Researcher: The target is teichoic acid biosynthesis protein from Tetragenococcus: MPDVKRVIKNYREKMNNVTFSRQVEYQKAFEKYKVNDNVILYESFHGKGMTDNPFAIFKYLLNNPEFKNMKHVWVLNNSEDNEYYSYYKKFNNVEFIKTHTKQYFYYLSSAKYLINSVSFPPYFLKKR

The starting minibinder is: MKRETRIRVNRPLSEEKIDELFRFFISAPGDARYIIEAPTKSGPVYLRADILEGEAEFIKRTDR

Predicted structure:
Amino acid sequence: MPDVKRVIKNYREKMNNVTFSRQVEYQKAFEKYKVNDNVILYESFHGKGMTDNPFAIFKYLLNNPEFKNMKHVWVLNNSEDNEYYSYYKKFNNVEFIKTHTKQYFYYLSSAKYLINSVSFPPYFLKKR
Amino acid sequence: MKRETRIRVNRPLSEEKIDELFRFFISAPGDARYIIEAPTKSGPVYLRADILEGEAEFIKRTDR
């Protein structure tokens, strides 16, 4: 009977090691960088595509004069055959990044606006 | 079931500016739920709008 708590703890420690490593990288970026007032970070379905409401918002803001100075950053883990990547990578104010890279943690911690169709990571800080 | 879009604002903004951004986001077509989390001088605010058939039901400053 006492082994049930230890089994659950060991499983949680394995899952937490991945999350802890990502939390460490996020926290480093959070402490090192200030908010960048010109950046919007978009992510749909864990970086699987440019879809849903984040994509609709992106298209509107990209063409809105009030937001002309914004840099639009998309989390896109597989850009190779994505037609939207091929089109939007030509814009000087659109950037593409992959999850869990240094750039990802920089933008996650420092973007002025973050727009997500699912949820932010569990280590994401609400306070800036 | 409504599709949620979560929006985080990482800069303290006046409530007027937050409301302006919120009204823009709820003008998007389709049924949706928007959750906006933003810091203010008196602490974080949590705004929710439910869009149904092109109309916003309520704007709430509560938890989900």

Modeller: Every structure and outcome here is a computed prediction, not a laboratory measurement.

Researcher: What do the binder substitutions R6A, V9Q and A32S do?

Modeller: The start has no reliable placement on the target, so there are no contacts to compare. This design ranks worse. It also lacks a dependable pose, leaving the cause unclear.

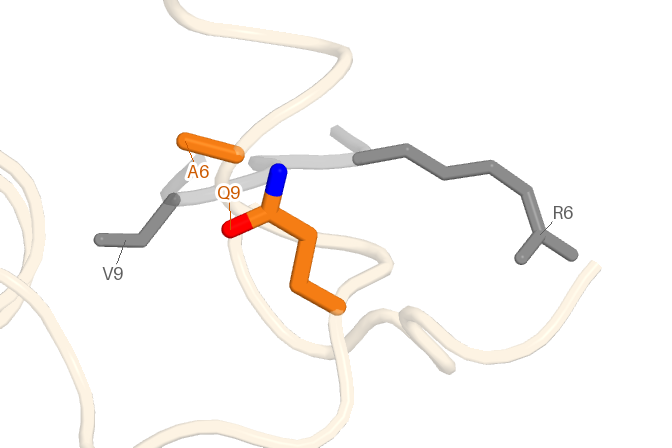
R6A and V9Q, with old side chains gray and new ones orange; target residues, blue in the close-ups, are too distant to appear here. Each close-up shows one of several predicted models, with close polar atoms joined by dashes; the discussion ignores those that don't recur across predictions.

Researcher: And I7V, R11M and F24K?

Modeller: Together they are predicted to be harmless, ranking about level with the start. The placement remains uncertain, and the start stays the reference.

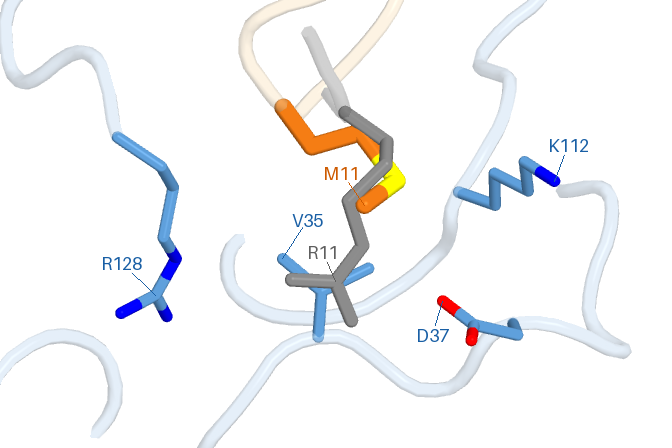
R11M near target V35, D37, K112 and R128.

Researcher: What about R6Q, P44I and R48E, all in strands?

Modeller: This design ranks far better and becomes the reference. Q6 pairs backbones with target N116, hydrogen-bonds to the V118 backbone and lies against F120. Binder I44 meets target K127, while E48 has no lasting contact. Strand pairing probably anchors the binder, but no single substitution can take the credit.

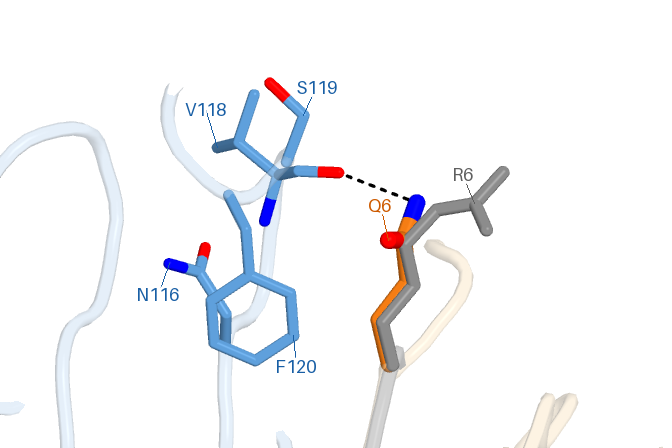
R6Q with target N116, V118, S119 and F120.

Researcher: Binder I7 rests against target I115. How does I7Y fare?

Modeller: It is predicted to be very damaging. The binder no longer settles convincingly, perhaps because tyrosine is too bulky for the space beside I115.

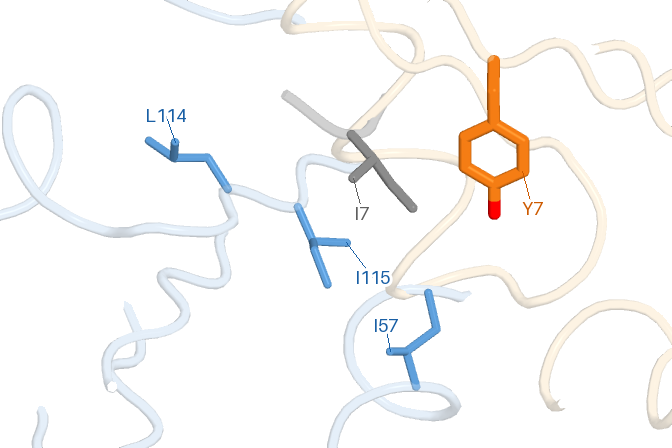
I7Y with target I57, L114 and I115.

Researcher: And N10S? This loop asparagine hydrogen-bonds to the target backbone at A111 and K112, and touches K112 and L114.

Modeller: The design ranks far worse, with no trustworthy pose. Serine may be too short to reproduce the asparagine's bond to A111.

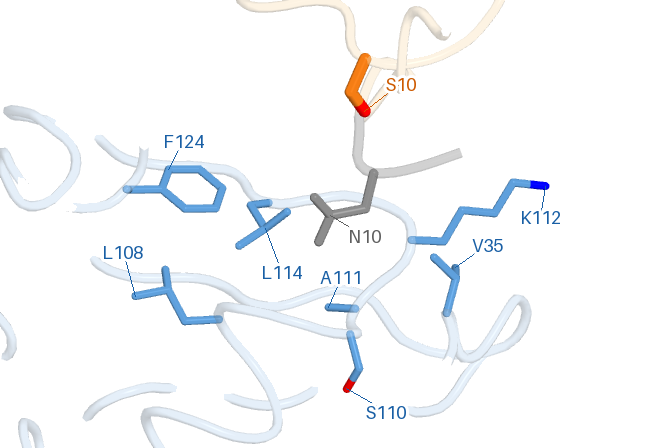
N10S near target A111, K112 and L114.

Researcher: F24, on the binder's helix, leans on target F67. What does F24K do alone?

Modeller: We expect a weaker binder. Lysine keeps the F67 contact and adds a salt bridge to target E66, but binder F25 leaves target I57. The new charge pair may not compensate for the altered packing.

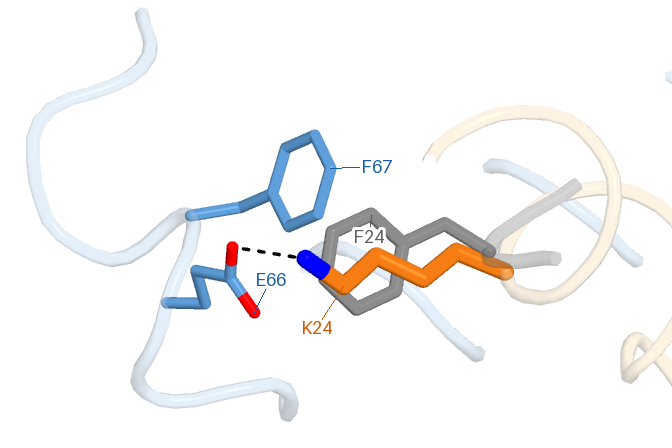
F24K with target E66 and F67.

Researcher: What of L13I, S27K and I44P? L13 has no steady partner, S27 touches target Y60, and I44 touches target K127.

Modeller: The combination is inferior by the score. I13 only grazes target K112, and the contacts at positions 27 and 44 disappear. Proline may also disturb its strand, though the three effects cannot be separated.

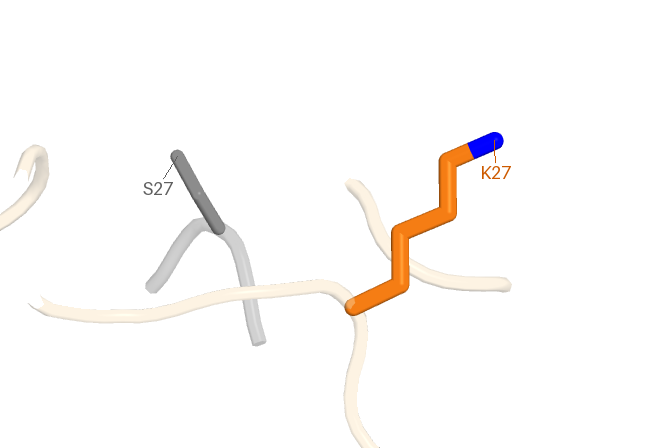
S27K, with no target residue near enough to show.

Researcher: Suppose we combine I7M, N10Y and R11W. I7 and N10 meet the target as before, while R11 touches target V35 and K112 and forms a salt bridge with D37.

Modeller: That ranks far worse. The binder sits differently, with M7 and Y10 disengaged and W11 against target N53. Two large rings probably cannot replace the loop's polar interactions, although M7 may contribute too.

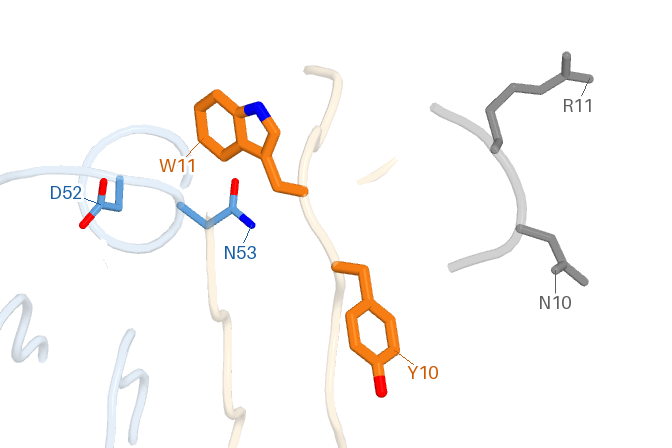
N10Y and R11W with target D52 and N53.

Researcher: Binder T5 hydrogen-bonds to target N53 and contacts both it and P54. What happens with T5V?

Modeller: It is predicted to be tolerated, with about the same rank, so the reference stands. Valine retains only the packing against N53, suggesting that a similarly shaped side chain suffices without the hydroxyl.

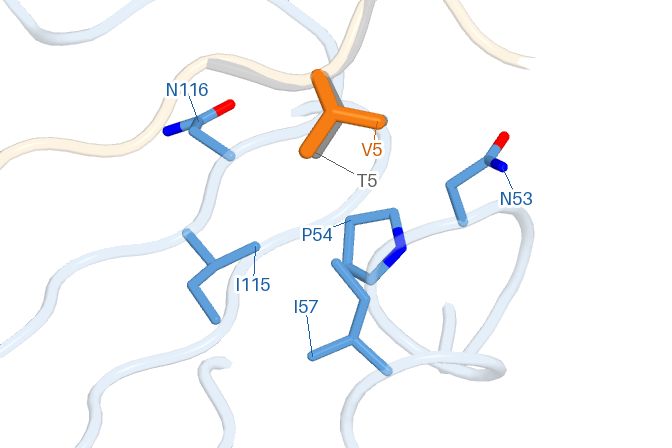
T5V near target N53 and P54.

Researcher: And E37N, in the second strand, where glutamate forms a salt bridge with target K127?

Modeller: A much weaker binder is expected. Asparagine finds no stable partner, the pose shifts, and binder T5 and R8 lose contacts. The charge pair likely helps orient the binder.

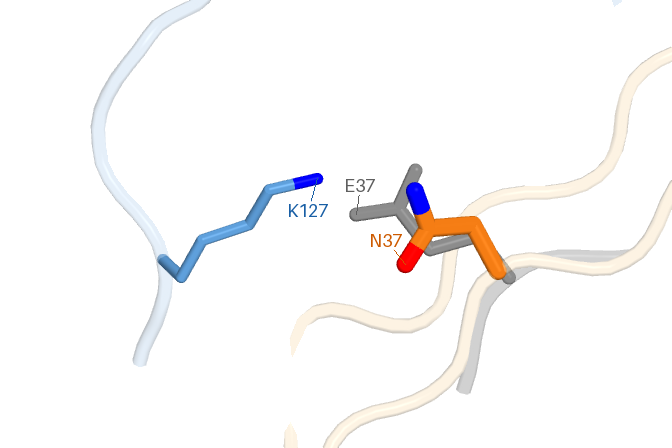
E37N with target K127.

Researcher: Binder I44 lies against that same lysine. How about I44S?

Modeller: It ranks worse. Serine loses the K127 contact, as proline did. Isoleucine probably offers a better nonpolar surface for the lysine's hydrocarbon stem.

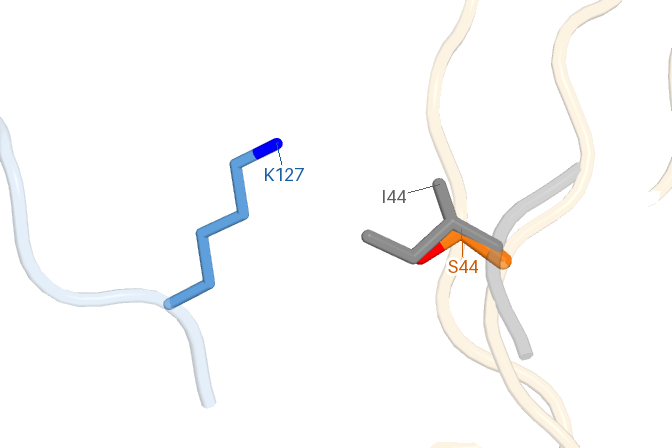
I44S with target K127.

Researcher: A28, just after the binder's helix, sits on target I57. What does A28S do?

Modeller: The substitution is predicted to be harmful. Serine merely brushes target A56 and I57, and its hydroxyl may be a poor match for this hydrophobic patch.

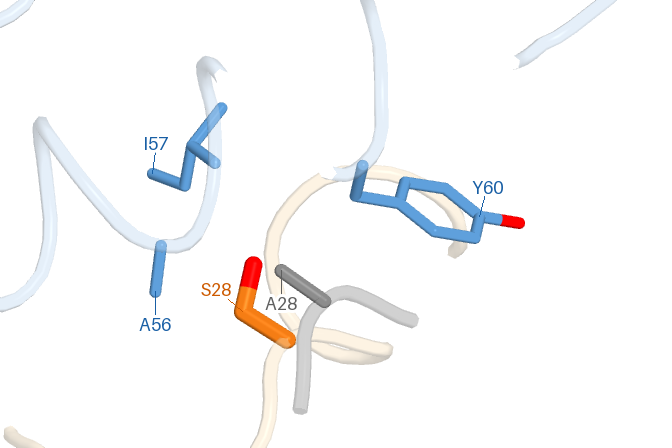
A28S with target A56, I57 and Y60.

Researcher: Back at binder N10, with its bonds to the target backbone, what about N10L?

Modeller: By the score it is far inferior. The binder takes another pose, and leucine makes no persistent contact. Leucine is close to asparagine in size, so alongside serine and tyrosine it suggests that both reach and a polar amide matter.

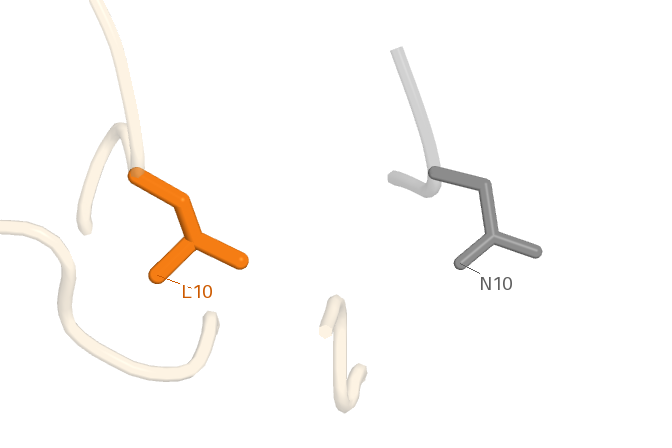
N10L, with no target residue close enough to draw.

Researcher: And F24T, at the helix position facing target F67?

Modeller: This is predicted to be advantageous and becomes the reference. Threonine still meets F67. Binder N10 gains contact with target R128, while R8 loses its bond to the target F124 backbone. Given the lysine result, a compact, uncharged side chain may seat the helix better.

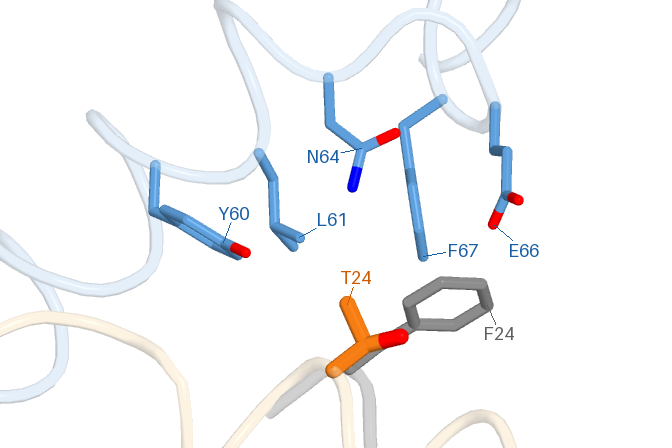
F24T near target Y60, L61 and F67.

Researcher: Further along the helix, S27 touches target Y60. How does S27R compare?

Modeller: It ranks worse. Arginine still reaches Y60, but binder D31 loses its backbone hydrogen bond to target N53. A long, positive side chain may fit poorly here, consistent with the earlier design containing S27K.

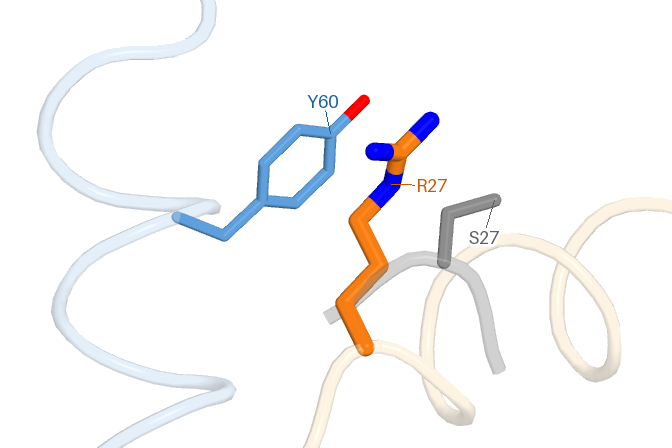
S27R with target Y60.

Researcher: What about R3M, R11K and L13F? R3 rests on target F45, R11 meets target V35, D37 and K112, and L13 now skims target Y113.

Modeller: Together they are predicted to be damaging. M3 trades F45 for a faint touch on target D52, K11 keeps V35 and the D37 salt bridge but loses K112, and F13 still only skims Y113. The lost arginine packing may matter, but no substitution is isolated.

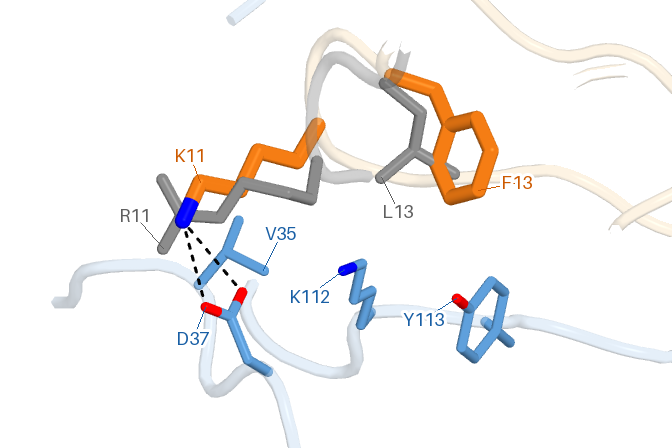
R11K and L13F with target V35, D37, K112 and Y113.

Researcher: I18, in the binder's helix, has no regular contact with the target. What does I18V do?

Modeller: The design is expected to be a stronger binder and becomes the reference. Valine also stays off the target, while binder Y34 gains contact with target N53. Internal packing may adjust, but the contacts offer no direct explanation.

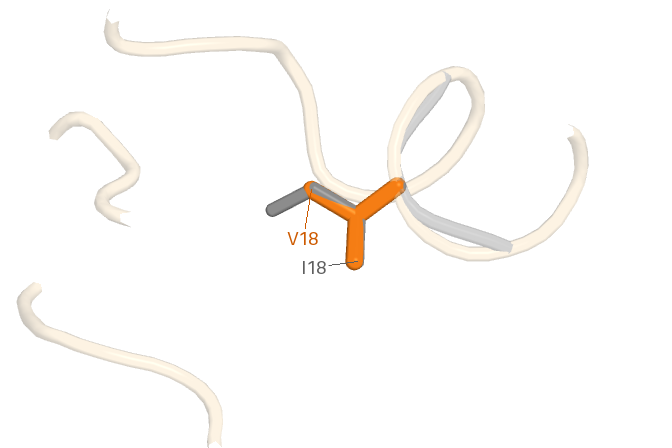
I18V, with no target residue within drawing range.

Researcher: Binder F25 lies against target L61 and Y113. And F25L?

Modeller: It is inferior by the score. Leucine only grazes target I57 and L61, and the binder loses contacts elsewhere, including the salt bridge from E37 to target K127. The larger ring probably fills a space that steadies the wider interface.

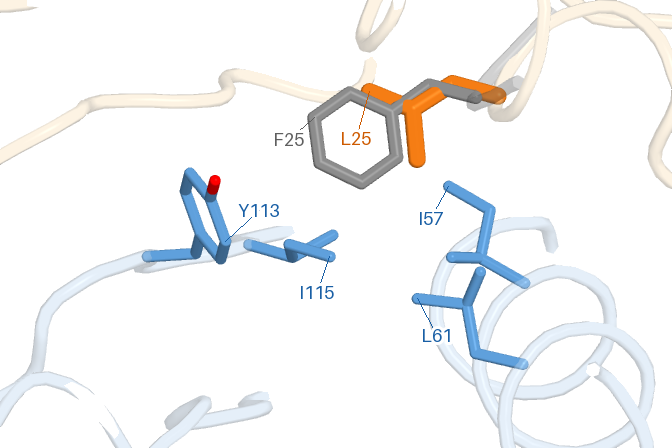
F25L with target I57, L61, Y113 and I115.

Researcher: Which design is best overall?

Modeller: The one carrying R6Q, I18V, F24T, P44I and R48E, which ranks far better than the start and has a confidently predicted interface: MKRETQIRVNRPLSEEKVDELFRTFISAPGDARYIIEAPTKSGIVYLEADILEGEAEFIKRTDR

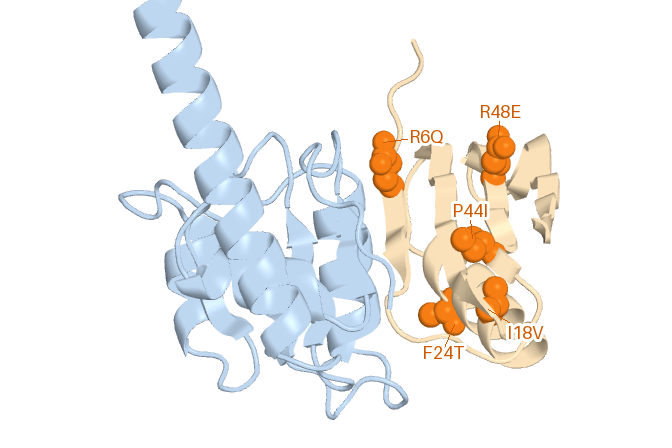
The final complex, with the target pale blue, the binder pale orange and side chains that differ from the start as orange spheres.

Researcher: What does this target want from a binder?

Modeller: The predictions favor backbone pairing from binder Q6, R8 and N10 to target N116, L114 and K112. Along that stretch, they favor isoleucine at 7 against target I115 and asparagine at 10 for its amide. Position 5 accepts threonine or valine, and binder R11 offers a positive charge to target D37.

Around the binder's helix, they favor phenylalanine at 25 against target L61 and Y113, alanine at 28 against target I57, and compact residues at 18, 24 and 27. Target K127 is best met by both an acid at binder position 37 and a branched hydrophobic side chain at 44.

They argue against tyrosine at 7, replacing N10, removing the charge at 37, long positive side chains at 24 or 27, shrinking F25 to leucine, and serine at 28 or 44.